Q: What chemical problem does this site on the DUF6265 domain-containing protein from Bacteroidota pose?

A: Its strands and loops mix aromatic and aliphatic side chains with both kinds of charge, so a binder must cover greasy surface without stranding polar groups. Every structure and outcome here is computed, and none is confirmed by experiment.

Q: Take this target: MKLPFITLFLVAIITGIQAQNISKETTSNFEKLSWLTGTWNRTNVKPGRTAHERWEMAGKYEMKGYGISMKEKDTAFVEKIRLVIKDDHIWYVADVPENKEPVYFKLTTITADGFTCENPAHDFPKRIDYKLNGNKLTATISAGDKAMTYLFERK

The starting minibinder, our first template, is: VLLLNRFVLKYDGKYYDSDGNEVDFDEDDDDLAPLPETYTIEGKTFIKFGTGSKKPFLDVVKKVLKQ

Co-folded model of the target and the binder:
Amino acid sequence: MKLPFITLFLVAIITGIQAQNISKETTSNFEKLSWLTGTWNRTNVKPGRTAHERWEMAGKYEMKGYGISMKEKDTAFVEKIRLVIKDDHIWYVADVPENKEPVYFKLTTITADGFTCENPAHDFPKRIDYKLNGNKLTATISAGDKAMTYLFERK
Amino acid sequence: VLLLNRFVLKYDGKYYDSDGNEVDFDEDDDDLAPLPETYTIEGKTFIKFGTGSKKPFLDVVKKVLKQ
């Protein structure tokens, strides 16, 4: 009885690695946003009201934010916000419990002390600007001639 | 920031959230009340306080009109 030799072919199955190619420019720009972490107390509110925005790192290239508004001592509103990389762009993502889908704003300008993000298909706002000045933060939402400004101080 | 995709609808002296549920709303609200926009739809007046796109607002209008 002749035993056949067994030639073992290691078939290297190259499963398609779906790598998102993230450029150095995009990762470098994301790292410029680290100043946003912490708690920002809103300063332009009416008596009996408070609001703050809190940001934390949720991964190397993800930040989670919370916008919290209070009337007296009761929580009146919570908005969830994220900064994420998708398709080699940085996105500002607004998510509220009342909506079925989040709203995405693309970061179009990023500097050491601020950023602009935009969604031209959104009716209002179409543009969001964050500007840092020391311990003060100005956030402006706008579309055309219509704008509203949020003033914050770091906690 | 707050209000990036949030509104309150006023119709016939009542307020509704973005799901069409009746809510209490203070027109002295710091976040929504500074942003009113008036709409006339089927001869009826609606006020949107806040932000967002037209389609979600019109969906709430439809829901409110069915009540």
């Amino acid at each position: 009885m002749k035993l056949p030799f067994i030639t073992l072919f290691l078939v290297a199955i190259i499963t398609g690695i779906q790598a998102q190619n993230i450029s150095k420019e995009t990762t470098s720009n994301f790292e410029k946003l680290s100043w946003l972490t912490g708690t920002w107390n809103r300063t332009n509110v009416k008596p009996g009201r408070t609001a703050h925005e809190r940001w934390e790192m949720a991964g190397k290239y993800e930040m989670k934010g919370y916008g919290i508004s209070m009337k007296e001592k009761d929580t009146a509103f919570v908005e969830k916000i994220r900064l994420v990389i998708k398709d080699d762009h940085i996105w500002y993502v607004a998510d509220v419990p009342e909506n079925k889908e989040p709203v995405y704003f693309k970061l179009t300008t990023i500097t050491a002390d601020g950023f602009t993000c935009e969604n031209p298909a959104h009716d209002f706002p179409k543009r969001i600007d964050y500007k840092l000045n020391g311990n003060k933060l100005t956030a402006t939402i706008s579309a055309g001639d219509k704008a509203m400004t949020y003033l914050f101080e770091r906690k | 920031v707050l209000l990036l995709n949030r509104f309150v609808l006023k119709y016939d002296g009542k307020y509704y959230d973005s799901d069409g549920n009746e809510v209490d709303f203070d027109e002295d609200d710091d976040d929504l009340a500074p942003l009113p926009e008036t709409y006339t739809i089927e001869g009826k007046t609606f006020i949107k306080f806040g932000t967002g796109s037209k389609k979600p607002f019109l969906d709430v209008v439809k829901k409110v009109l069915k009540q």

How would L3→N/L4→I change its engagement with the target?

A: It strengthens predicted engagement, and the result becomes the template. In the binder's N-terminal loop, N3 keeps the backbone hydrogen bond to target E79. I4 loses its own but still rests against target Y92, A94, P125 and I128. Isoleucine may suit that hydrophobic patch better, though neither substitution is tested alone.

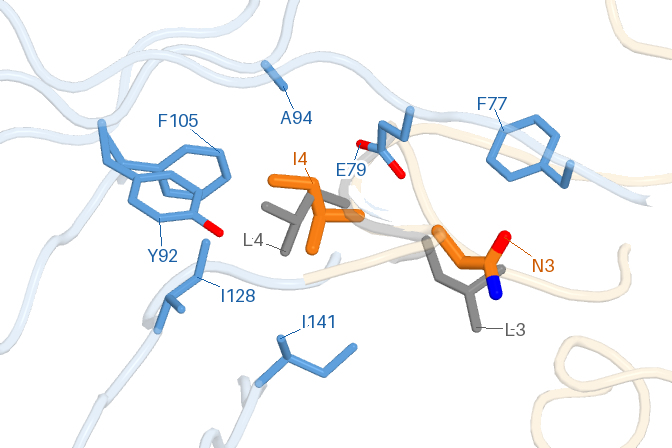
L3→N/L4→I near target E79, Y92 and A94, with old side chains gray, new ones orange and target residues blue. In every panel, a dashed line is a polar contact in that particular model; the text goes by what most predictions agree on, which may be fewer bonds.

Q: If I introduce R6→I/D30→S/F49→L, does binding go down?

A: Yes, predicted binding drops sharply, with no reliable pose. Binder R6 lies against target F77 in the template, D30 grazes target K46 and R49, and binder F49 makes no steady contact. The cause is unresolved.

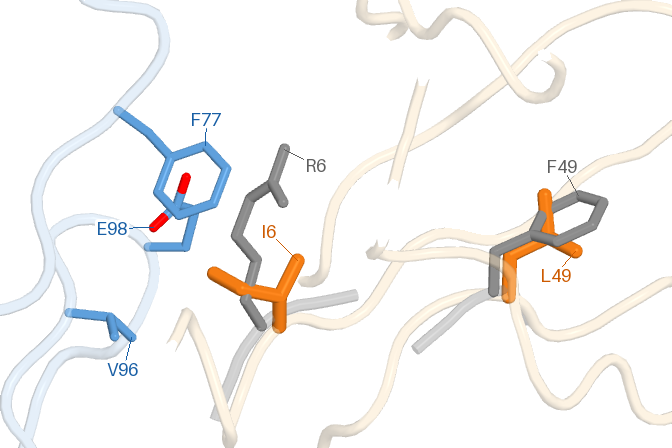
R6→I/F49→L, with target F77, V96 and E98.

Q: Does P34→D/S53→Q strengthen the binder's hold?

A: Yes, greatly, in the prediction, and this becomes the template. Loop position 34 goes from no steady contact to a salt bridge with target K46. Q53 keeps serine's hydrogen bond to the target's D123 backbone, adds one to the A121 backbone and leans on H122. Added charge and longer polar reach could both contribute.

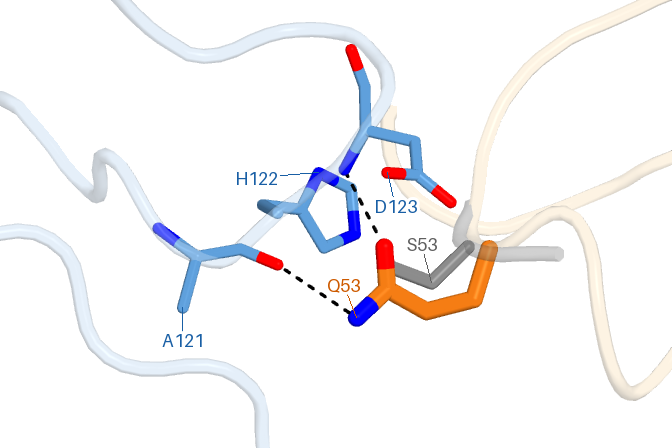
S53→Q beside target A121, H122 and D123.

Q: Is binding better after S18→K/D28→E/D31→Q, or not?

A: It's predicted to be much worse. K18 newly bonds to the target's E98 backbone, and position 28 stays marginal. Neutral Q31 gives up aspartate's salt bridge to target R42, a plausible cost.

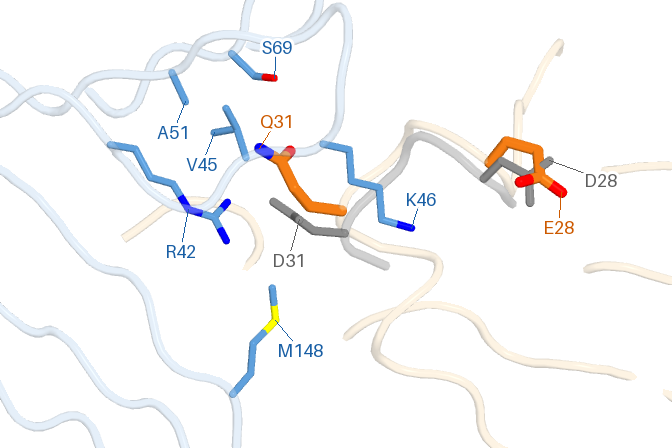
D28→E/D31→Q near target R42, K46 and M148.

Q: How would binding shift if the binder took on D34→N/Q53→E?

A: It would likely weaken greatly. The salt bridge to target K46 becomes just a hydrogen bond. Binder E53 loses the bond to target A121 and brings negative charge close to target D123. Both substitutions look electrostatically unfavorable.

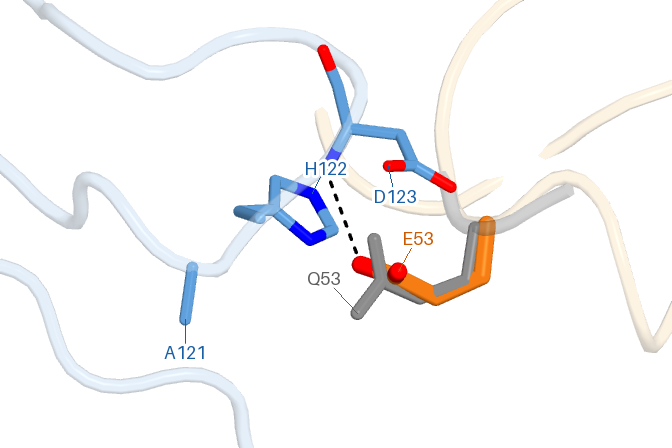
Q53→E beside target A121, H122 and D123.

Q: In which direction does D30→Y/Q53→F push binding?

A: Steeply downward in the prediction, leaving no trustworthy pose. In this template D30 pairs with target R49, and Q53 bonds to the target's loop backbone. Tyrosine lacks the charge and phenylalanine the polar tip, which may explain it.

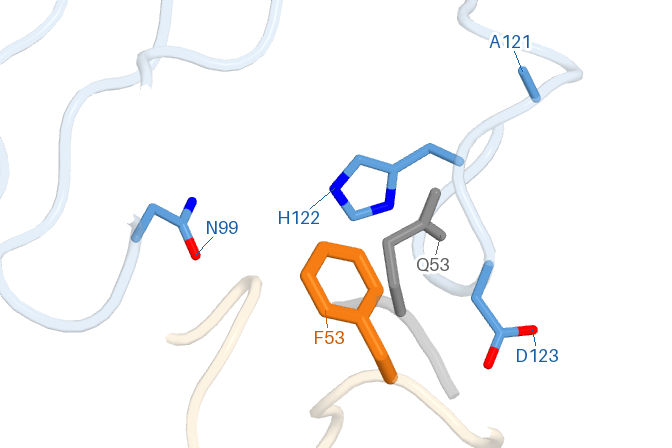
Q53→F near target A121, H122 and D123.

Q: How would L2→W/R6→W change engagement?

A: It greatly weakens predicted engagement. Both tryptophans touch target F77, but position 2 leaves target G67 and S69. Binder I4 also loses target Y92, while G52 and Q53 lose their bonds to target F124 and D123. The bulky rings may unseat the binder.

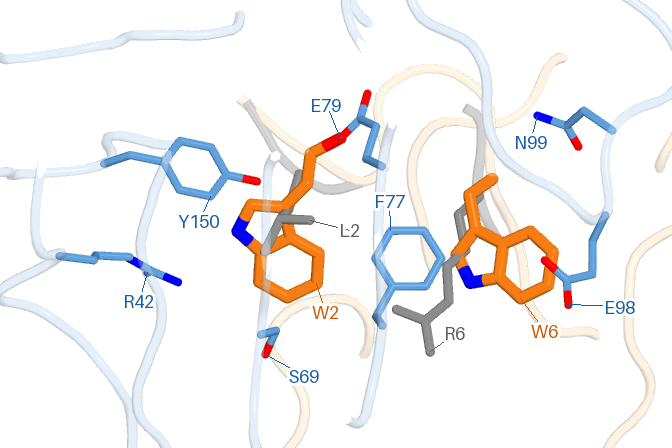
L2→W/R6→W near target F77, E79 and Y150.

Q: If I introduce L35→Y/G52→Q, does binding go down?

A: Yes, the modelled drop is large. L35 nestles against target F124, K146 and M148, whereas tyrosine keeps only M148. Q52 loses glycine's backbone hydrogen bond with target F124. Both loops seem to fit that aromatic residue less well.

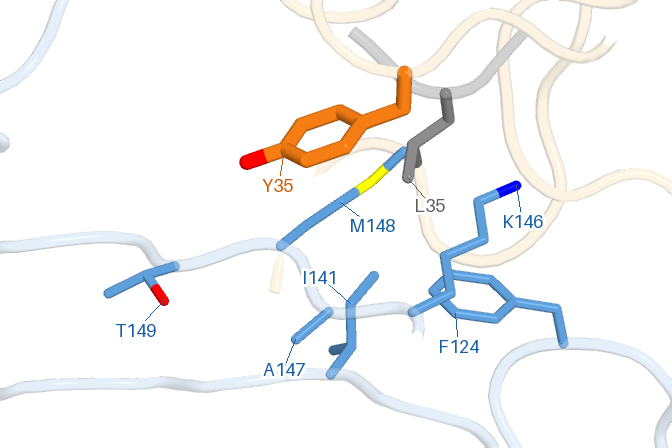
L35→Y near target F124, K146 and M148.

Q: Does I4→R/D31→H strengthen the hold?

A: No, predicted binding gets far weaker, and no dependable pose emerges. Arginine puts a charge where I4 meets target Y92, A94, F105, P125 and I128, and histidine removes the acid paired with target R42. Either could be costly.

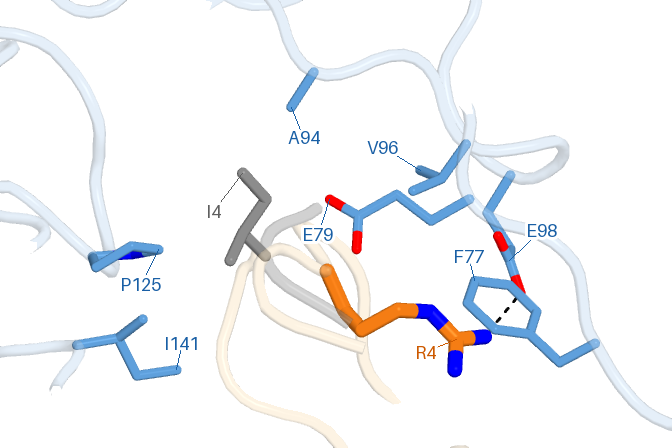
I4→R near target A94, V96 and P125.

Q: Is binding better after D29→E/L35→S/K54→N, or not?

A: It's far worse, as computed. E29 keeps the salt bridge to target K71 but loses target R49, and small S35 retains only target M148. N54, in the helix, preserves the backbone bond to target D123, so the other two substitutions are likelier causes.

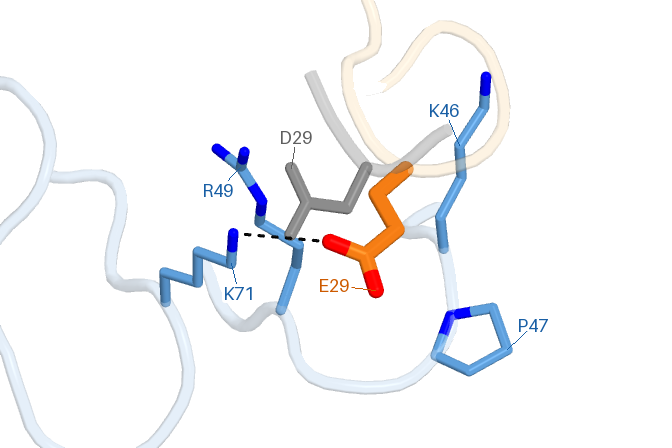
D29→E near target R49 and K71.

Q: How would binding shift with I4→G/G52→S?

A: It would probably weaken greatly. S52 keeps the backbone bond with target F124, and both new residues bond to target H122. But G4 has no side chain to cover the hydrophobic patch, and binder L2 leaves target G67 and S69. The added bonds apparently cannot compensate.

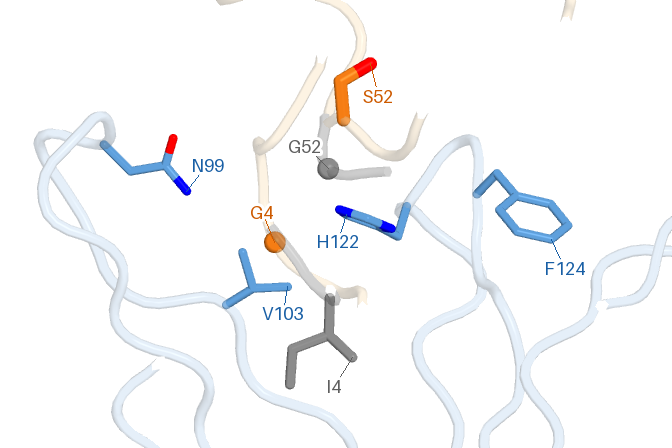
I4→G/G52→S near target V103, H122 and F124, with the old binder overlaid on the new pose.

Q: In which direction does L2→Y/L35→W push binding?

A: Far downward, by prediction, and the pose moves. Y2 occupies much of the patch I4 normally covers, including target A94, F105 and P125, while I4 loses target Y92 and A94. W35 abandons target F124 and M148. Larger rings seem to displace existing packing.

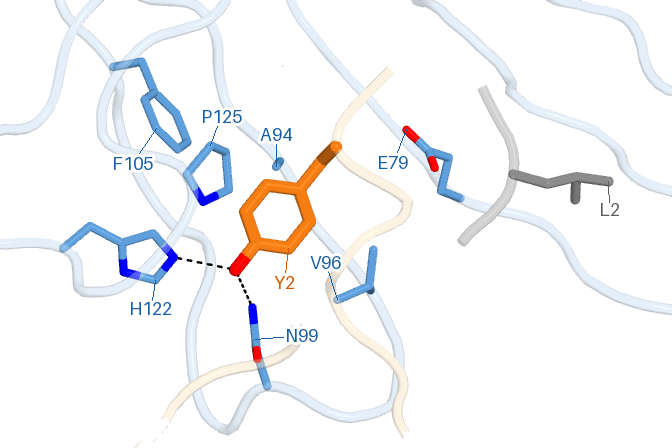
L2→Y near target A94, F105 and P125, with the old binder overlaid on the new pose.

Q: How would T51→V/G52→R change engagement?

A: Predicted engagement weakens greatly. V51 stays on target F124 but trades P125 for K146. R52 gains a salt bridge to target D123 yet loses the backbone bond with F124, suggesting that the charge pair cannot make up for an altered loop fit.

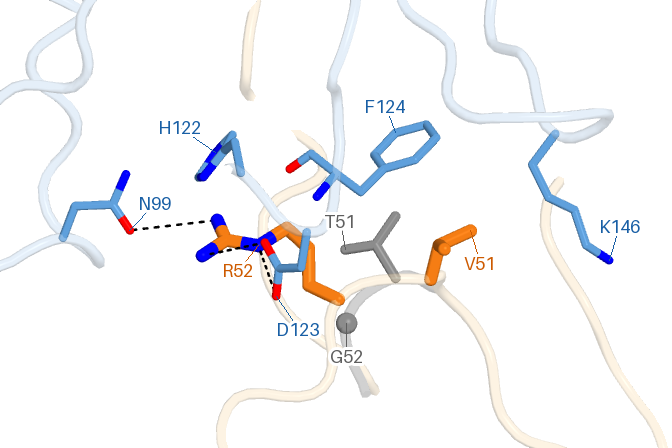
T51→V/G52→R near target D123, F124 and K146, with the old binder overlaid on the new pose.

Q: If I introduce D28→E/T51→E, does binding go down?

A: Yes, it is predicted to fall steeply. Position 28 remains peripheral. E51 pairs with target K146 but, like valine, loses target P125, and binder V1 loses its bonds to target E53 and Y130. Threonine may simply fit better, though no trial isolates it.

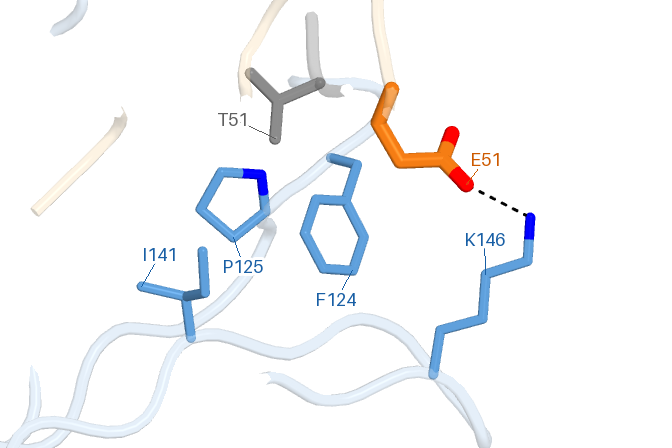
D28→E/T51→E, showing position 51 near target F124, P125 and K146.

Q: Does V8→I/Y11→K/D24→E strengthen the hold?

A: Yes, predicted binding strengthens, and this becomes the template. Positions 8 and 11, in the first strand, and loop position 24 make no steady target contact before or after. Binder V1 moves from target Y92 and Y130 toward A51, G67 and E79, but the contacts don't explain the gain.

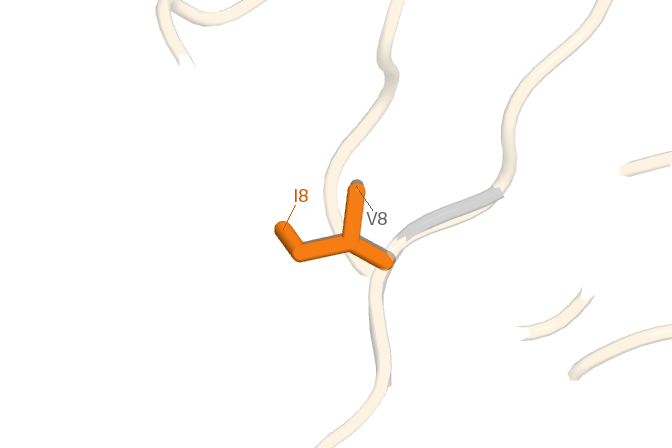
V8→I, with no target residue close enough to draw.

Q: Is binding better after I4→V/R6→L/G52→P, or not?

A: It's predicted to be far worse, without a credible pose. Valine offers the hydrophobic patch less bulk, leucine replaces the arginine lying on target F77, and proline restricts the backbone that bonds with target F124. Their effects cannot be separated.

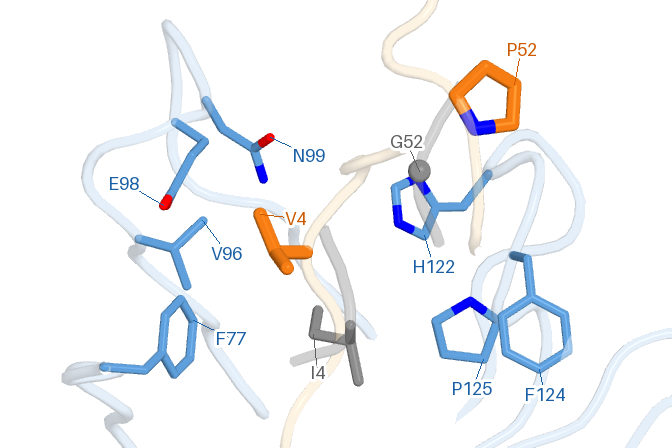
I4→V/G52→P near target H122, F124 and P125.

Q: Which design comes out best?

A: The one carrying L3→N/L4→I, P34→D/S53→Q and V8→I/Y11→K/D24→E. It is predicted to bind far better than the start, with a confidently modelled interface.

Its sequence is: VLNINRFILKKDGKYYDSDGNEVEFDEDDDDLADLPETYTIEGKTFIKFGTGQKKPFLDVVKKVLKQ

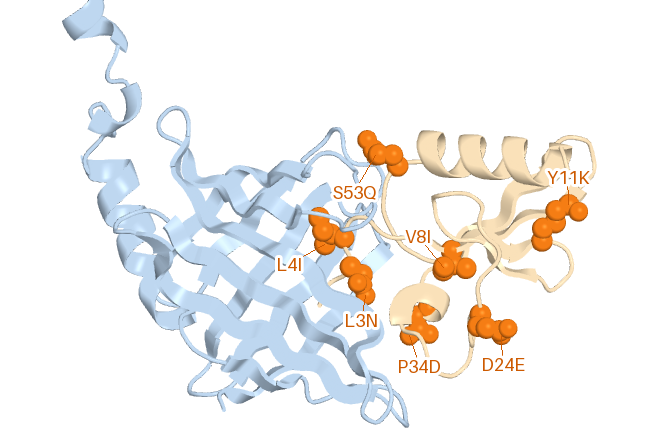
The final complex, with the target pale blue, the binder pale orange and side chains that differ from the start as orange spheres.

Q: What does this target want from a binder?

A: Since substitutions come in groups, each preference is an inference. The predictions favor medium aliphatic side chains at binder positions 2, 4 and 35, with I4 on the target's A94, F105, P125 and I128 patch and L35 against F124 and M148. The binder's first three residues offer their backbone to target E79, and R6 lies on target F77.

They also favor aspartates at 29, 30, 31 and 34, facing the target's basic R42, K46, R49 and K71. Along the target's loop from A121 to P125, they favor threonine at binder position 51, glycine at 52 and neutral, polar glutamine at 53.

Designs fare poorly in the predictions when they put large aromatics at 2 or 35, shrink or charge position 4, neutralize those aspartates, replace R6, T51 or G52, or make 53 acidic or aromatic. A new salt bridge is no guarantee of a predicted gain when existing packing or backbone bonds are lost.